# Binding a strand edge and a charged helix on a UspA domain

An exposed β-strand offers backbone groups that need hydrogen-bond partners, nonpolar side chains favor burial, and charged ones resist losing their water. A binder for this UspA domain-containing protein, from the Terrabacteria group, meets all of these demands at one site, where a hydrophobic strand lies beside a helix bearing acidic, basic and aromatic residues.

Target sequence: MEISSILYATDGSPHARKALDWVADIAVRRRAKVIIVTAYEPIPRDLGTPYLEELMARRPAEGEALVREAAAVIDQQGLPHEEEVLEGPAAEAILQVAQVRKVDLIVMGSRGRGRLEAALLGSVSQRVVQEAPCPVLIVR

Starting binder sequence: MAPLEVIDLDDDDQEVVVEFDDDTEEEEMKKQAKEIAARGIKRVAFLLLPEDPNDDILDAALEIIDEVLKRR

Predicted complex (target, then binder):
């Protein structure tokens, strides 16, 4: 069976942006659909006015901008793509989408925002590698 | 450094983390990919160290990935 669907997970970090180049190359080679996933931090529901409403508008909009940026790259290759902007812990969001959509491959950066280079993998990528239902490509 | 072959996560499954770097010639990389693909692993992860996409690395990784997917 050949790769027909690829999950690309992004948080806008440099490692995630490098991973997009690898995704584009693989997707062109296999004529694969790219499912672009980002997750934003859960919004505490006890914040009250106006802070709750502000975050409920801002965080999804930031996620939409990230996936739109990545989608433009994939779209330039003439390939099918879909976008998922999710609230929640990133690893759970990635793994749930991979399982529900039955993706053939997950591609993501090795580390996210604000992580130092002391560790090989960030906590999100480490959990995805451990629990993914399919092969995983981690890009540095 | 050679690709990492690491770790049974449980008795029935093997997880292999494969690192690709610039030290390995194309022919050796192909040989390693075939050997890994033949091992019957069920789960694989790749750590890609080069900054930009590399055809030889992608060919090797995709050979292993295709074998894993064929068994699903």
């Amino acid at each position: 069976m050949e790769i027909s669907s690829i999950l690309y997970a992004t948080d806008g970090s440099p490692h995630a942006r490098k991973a997009l180049d690898w995704v584009a190359d693989i997707a062109v080679r296999r004529r694969a659909k790219v499912i672009i996933v980002t997750a934003y931090e859960p919004i505490p529901r006890d914040l009250g006015t106006p802070y709750l409403e502000e975050l409920m508008a801002r965080r999804p909009a930031e996620g939409e901008a990230l996936v739109r940026e990545a989608a433009a790259v994939i779209d330039q290759q003439g390939l099918p793509h879909e976008e998922e902007v999710l609230e929640g812990p990133a690893a759970e969001a990635i793994l749930q989408v991979a399982q529900v959509r039955k993706v053939d491959l997950i591609v993501m950066g090795s580390r996210g925002r604000g992580r130092l280079e002391a560790a090989l993998l960030g906590s999100v990528s480490q959990r995805v590698v451990q629990e993914a239902p399919c092969p995983v490509l981690i890009v540095r | 450094m050679a690709p990492l072959e690491v770790i049974d996560l449980d008795d029935d499954d093997q997880e292999v983390v494969v690192e690709f770097d610039d030290d390995t010639e194309e022919e050796e990389m192909k040989k390693q990919a075939k050997e890994i693909a033949a091992r019957g692993i069920k789960r694989v992860a790749f750590l890609l160290l080069p900054e930009d996409p590399n055809d030889d690395i992608l060919d090797a990784a995709l050979e292993i990935i295709d074998e894993v997917l064929k068994r699903r």

The 72-residue minibinder pairs its second strand with target V136 to R140 and lays its second helix across target W22 to R30. Every structure and change in binding described here is computed by a model, and none is measured. Each mutant is made from the baseline, the best design so far, and compared with it. Mutated positions are always the binder's.

## The paired strand and nearby loops

The first mutant combines V to Y at position 44 with P to D at position 50, and its predicted affinity is lower. In the binder strand, Y44 keeps the backbone hydrogen bond to target V136 but loses valine's packing against target P135. In the following loop, proline only grazes target W22, and aspartate finds no stable partner. Tyrosine may fit poorly, though either mutation could be responsible.

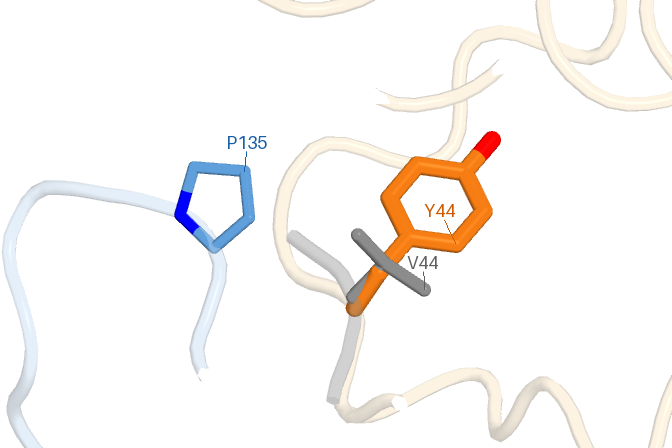
V to Y at position 44 near target P135, with the old side chain gray, the new one orange and the target blue. Each close-up shows one of several predicted models, with close polar atoms joined by dashes; the discussion ignores those that don't recur across predictions.

Pairing R to L at position 43 with D to G at position 52 is computed to be strongly unfavorable. Binder R43 hydrogen-bonds to the backbone of target V129 and Q130, which a leucine side chain cannot do; it rests against target C134 instead. Glycine removes a repulsion with target D21 but may also loosen the loop. The lost hydrogen bonds are a plausible cause.

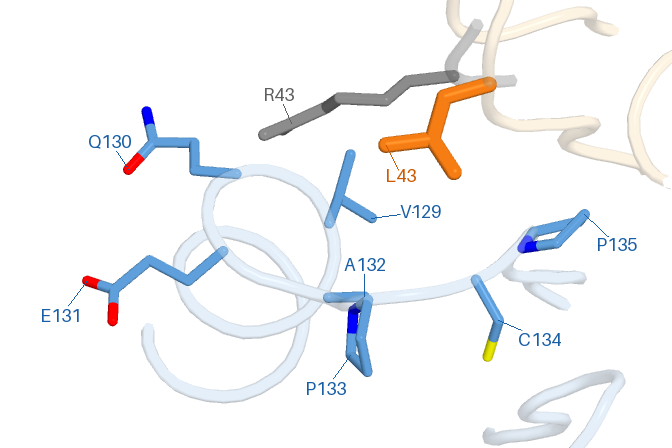
R to L at position 43, beside target V129, Q130 and C134.

With F to R at position 46 and E to D at position 51, predicted affinity is much lower, and the model cannot place the binder with confidence. Binder F46 normally pairs with the backbone of target V136 and I138 and lies against target L137, while E51 only brushes target K18 and W22. A charge amid the paired strand is the likelier problem, but without a reliable structure this remains a guess.

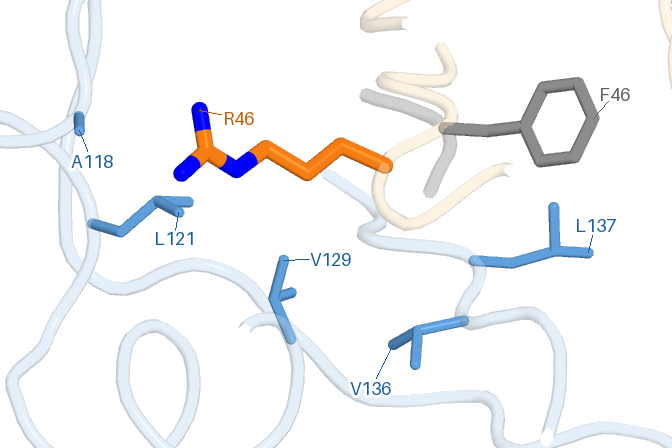
F to R at position 46, with target L121, V129, V136 and L137.

The mutation E to L at position 15 leaves predicted affinity essentially unchanged. The loop glutamate has no steady partner, whereas leucine reaches target V129. An added nonpolar contact evidently need not improve a design, and the starting sequence remains the baseline.

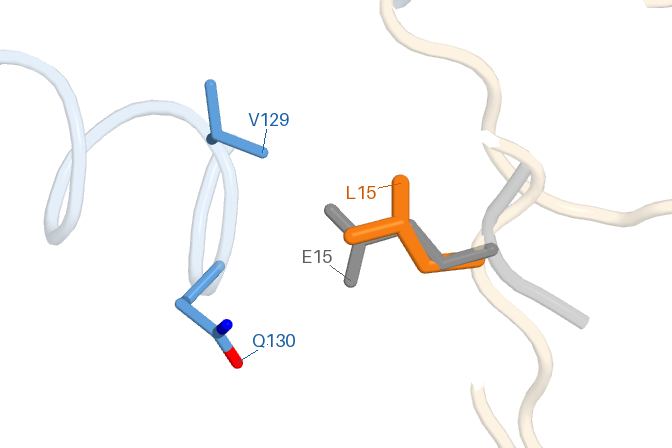
E to L at position 15, near target V129 and Q130.

## The helical face and its approach

Together, L to F at position 58 and D to N at position 59 are computed to be unfavorable. Phenylalanine covers the same target residues as leucine: W22, D25, I26 and R29. Asparagine reduces the salt bridge with target R29 to a hydrogen bond, and binder P53 loses contact with target D21 and D25. The missing charge, the extra bulk or both may be at fault.

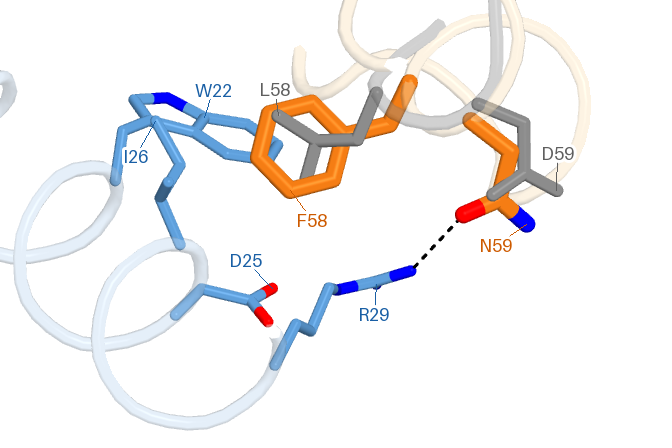
L to F at position 58 and D to N at position 59, facing target W22, D25, I26 and R29.

Changing L to I at position 62 lowers predicted affinity. Leucine lies against target R30, while isoleucine touches target I3, I26 and R29 instead. Despite the broader contact, a side chain branched close to the backbone may sit less comfortably in this helix.

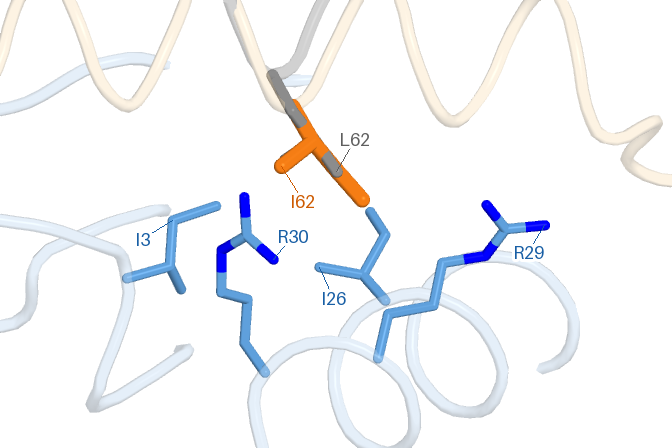
L to I at position 62, among target I3, I26, R29 and R30.

Near the end of the helix, L to W at position 69 is also computed to be unfavorable. Tryptophan stays against target D104 and hydrogen-bonds to its backbone, but gives up leucine's contacts with target I3 and P135. Binder V68 leaves target P135 too, suggesting that the large ring disrupts a nonpolar cluster.

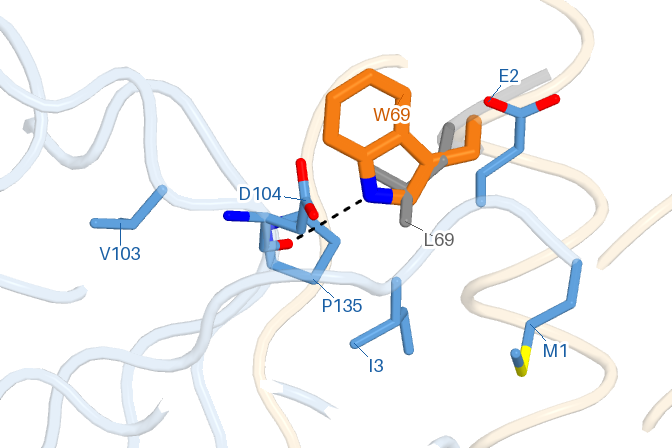
L to W at position 69, with target I3, D104 and P135.

A mutant carrying P to Y at position 53 and D to E at position 55 has about the same predicted affinity as the baseline. Tyrosine keeps proline's contacts with target D21, W22 and D25 and adds a hydrogen bond to that D25. Glutamate retains the salt bridge to target R29 while escaping repulsion from target D25. Along the strand, binder F46 gains packing, but R43 loses its hydrogen bonds and V44 its packing, so the effects may cancel.

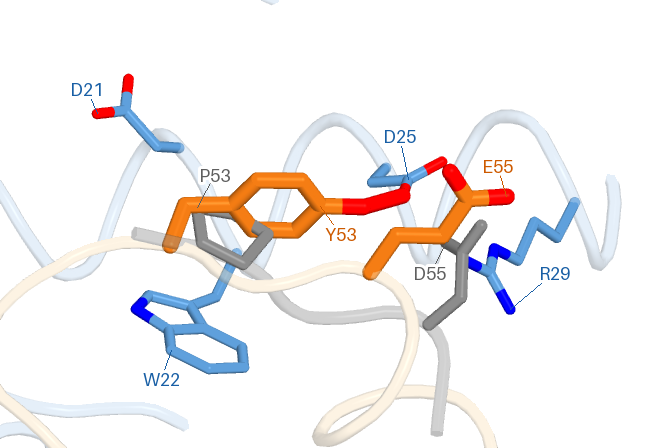
P to Y at position 53 and D to E at position 55, beside target D21, W22, D25 and R29.

Replacing A with I at position 61 is computed to be favorable. Both side chains make only marginal contact with target L137, so the direct contacts do not explain the gain. Elsewhere, binder L9 reaches target V129 and binder I65 reaches target L105; the larger residue may subtly alter how the binder sits. This mutant becomes the baseline.

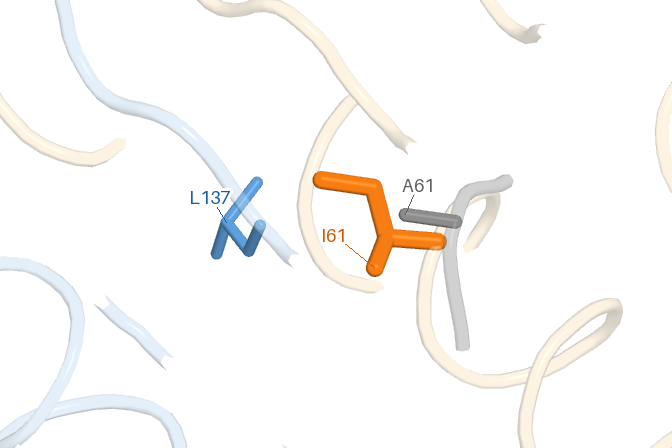
A to I at position 61, near target L137.

The combination of D to R at position 10 and L to E at position 62 has lower predicted affinity than this new baseline. Neither residue at loop position 10 holds a target contact. Leucine at 62 rests on target R29 and R30, and glutamate forms salt bridges with both. That pairing looks complementary, so the contacts leave the loss unexplained.

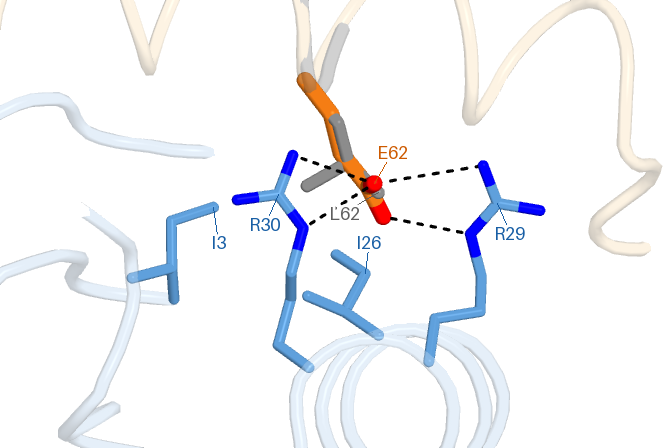
L to E at position 62, with target I26, R29 and R30.

## The junction of strand and helix

Introducing P to R at position 50 with D to E at position 55 is computed to be strongly unfavorable. In this baseline, binder P50 lies against target R140. Arginine makes no lasting contact, perhaps because target K18 and R140 repel it, and E55 hardly reaches target R29, losing the salt bridge. Since E55 was tolerated earlier, suspicion falls mainly on the arginine.

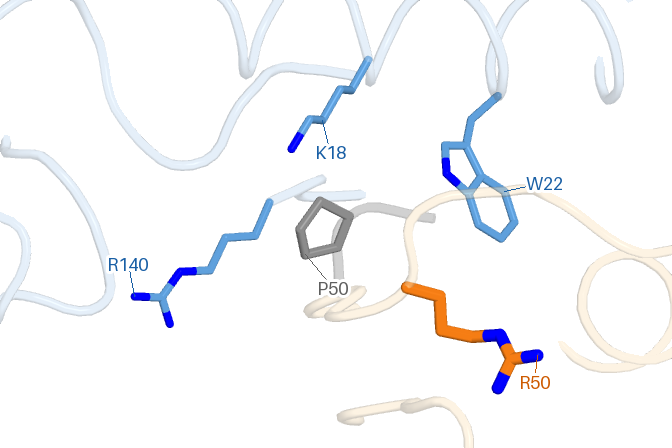
P to R at position 50, near target K18, W22 and R140.

Predicted affinity is lower with L to M at position 48. Leucine nestles against target W22, L137 and V139, bridging the target's helix and strand. Methionine loses this packing and the backbone hydrogen bond to target R140, keeping only the one to target I138. Both residues are hydrophobic, so leucine's branched shape probably matters.

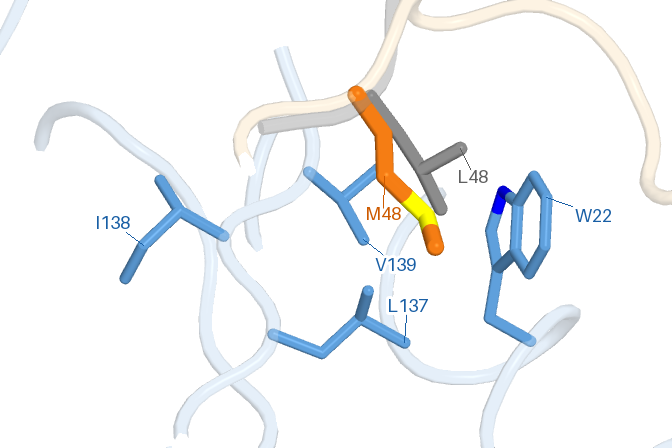
L to M at position 48, with target W22, L137, I138 and V139.

The mutant with P to D at position 50 and P to F at position 53 is computed to be unfavorable. Aspartate gives up proline's contact with target R140 and gains none. Phenylalanine stays on target W22 and D25 but leaves D21, while binder E51 and I57 lose their hold on target W22. Both D50 mutants fare worse, hinting that aspartate suits this loop position poorly.

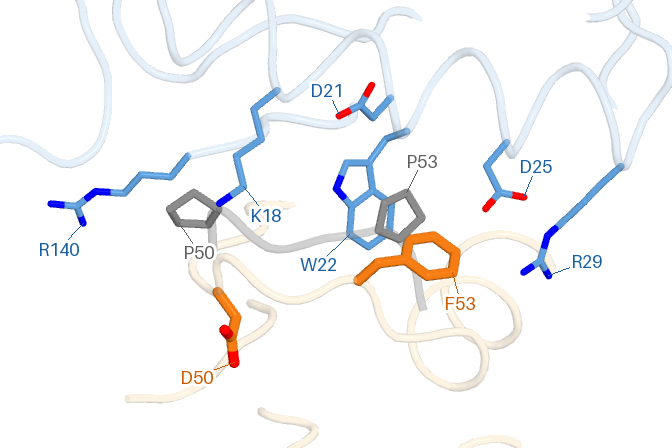
P to D at position 50 and P to F at position 53, near target D21, W22, D25 and R140.

Combining A to Y at position 33 with P to V at position 50 gives higher predicted affinity. Position 33, in the binder's first helix, makes no steady target contact with either residue. Valine trades proline's contact with target R140 for packing on target W22 and a backbone hydrogen bond to target K18. A small nonpolar residue plausibly suits the tryptophan, although an indirect effect of Y33 cannot be excluded. Both mutations enter the baseline.

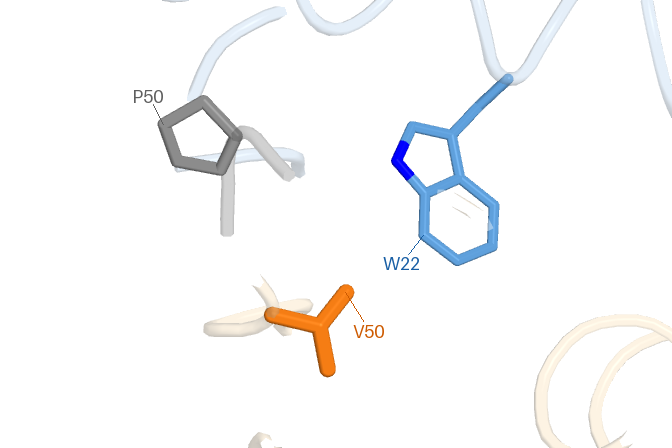
P to V at position 50 beside target W22, with the old binder superimposed on the new pose.

Making E to D at position 51 along with P to F at position 53 is computed to be roughly neutral. The shorter acid loses a backbone hydrogen bond to target K18, and phenylalanine contacts target W22 and D25 where proline contacts D21 and W22. This tolerance supports the idea that R46 and D50 were the main liabilities in the earlier pairs containing these mutations.

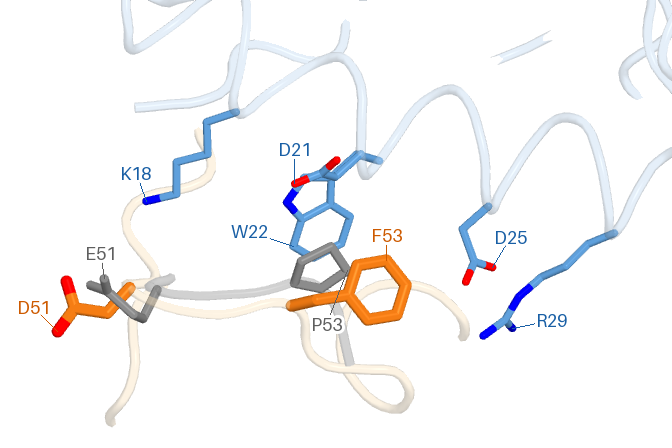
E to D at position 51 and P to F at position 53, with target K18, D21, W22 and D25.

## The periphery and the helix contacts

On its own, D to R at position 10 makes little difference to predicted affinity. Neither side chain engages the target, which is consistent with a charge reversal mattering little there.

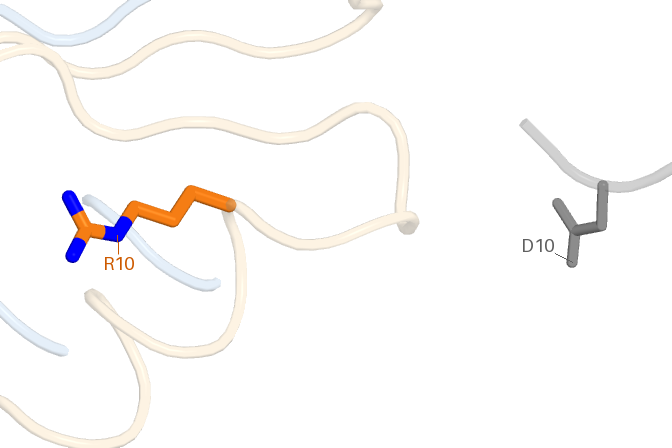
D to R at position 10, with the old binder superimposed on the new pose and no target residue close enough to draw.

At the binder's C-terminus, R to Q at position 72 is likewise computed to be neutral. Arginine forms a salt bridge with target D104 and a hydrogen bond to the backbone of target V103, and glutamine keeps neither. Such contacts may be worth little at a mobile, solvent-exposed chain end.

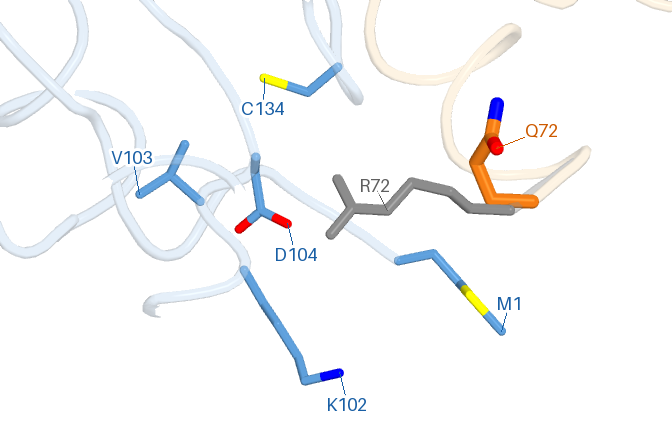
R to Q at position 72, near target V103 and D104.

With D to E at position 52 and L to E at position 62, predicted affinity is higher. Either acid at 52 just skims target W22. At 62, leucine's contacts with target I26 and R30 give way to packing and salt bridges with target R29 and R30, and binder I61 now meets target W22. Charge pairing is an appealing explanation, but E62 made the same bridges in an earlier mutant that fared worse, so any benefit seems to depend on context. Both mutations are carried forward.

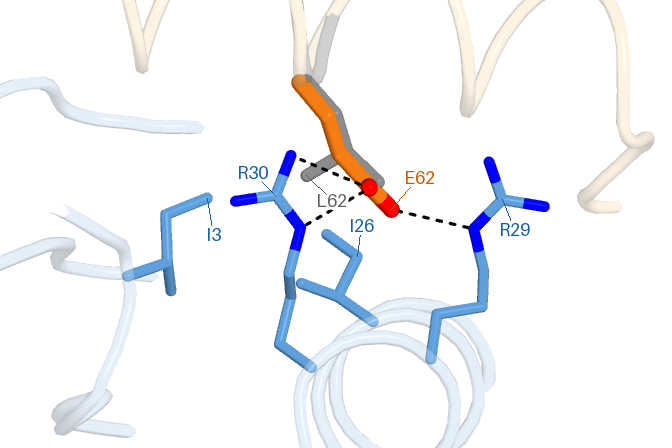
L to E at position 62, facing target I26, R29 and R30.

The pair V to Y at position 17 and I to T at position 65 is computed to be strongly unfavorable. Position 17, in the binder's first strand, stays clear of the target. Threonine still touches target I3 and P135 but loses isoleucine's contact with target L105, and binder L69 slips off target P135. A smaller, polar residue probably weakens this hydrophobic cluster, though tyrosine could also disturb the binder's fold.

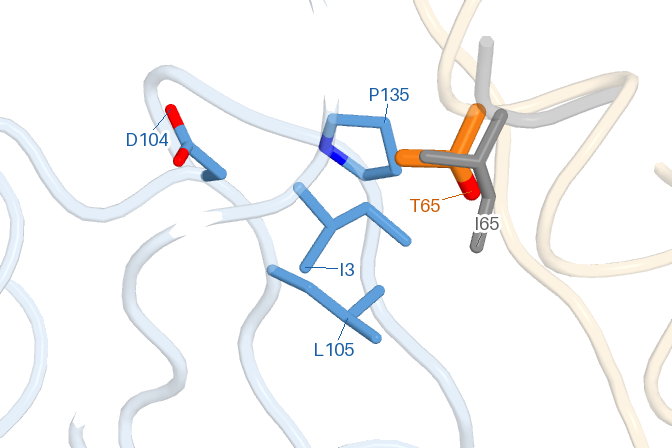
I to T at position 65, with target I3, L105 and P135.

## What the site asks of a binder

The best design carries Y33, V50, E52, I61 and E62. Its predicted affinity is much higher than that of the starting binder, and its interface is modelled with confidence.

Final binder sequence: MAPLEVIDLDDDDQEVVVEFDDDTEEEEMKKQYKEIAARGIKRVAFLLLVEEPNDDILDAIEEIIDEVLKRR

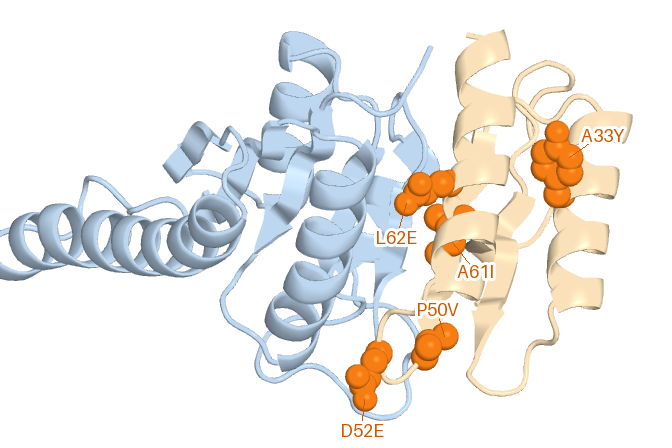
The final complex, with the target pale blue, the binder pale orange and the side chains that differ from the start as orange spheres.

The predictions favor a binder strand that pairs with target V136, I138 and R140 and presents well-fitted nonpolar side chains: valine at 44, phenylalanine at 46 and leucine at 48. Arginine at 43 adds hydrogen bonds to the target backbone. In the next loop, the favored design has valine at 50 against target W22, while position 53 tolerates aromatic rings.

Along the binder helix, the model prefers aliphatic residues, with L58 and I61 near target W22, and I65 and L69 against target I3 and P135. Acids at 55, 59, 62 and 66 complement target R29 and R30, although E62 succeeds only in one of the combinations tried. Positions 10, 15 and 72 appear permissive.

The calculations argue against methionine at 48, isoleucine at 62 and tryptophan at 69. Less directly, because the evidence comes from paired mutations, they discourage charge at 46 or 50, bulky rings at 44 or 58, a polar residue at 65, and removal of R43 or D59. Above all, they favor preserving the strand pairing and the close nonpolar fit around it.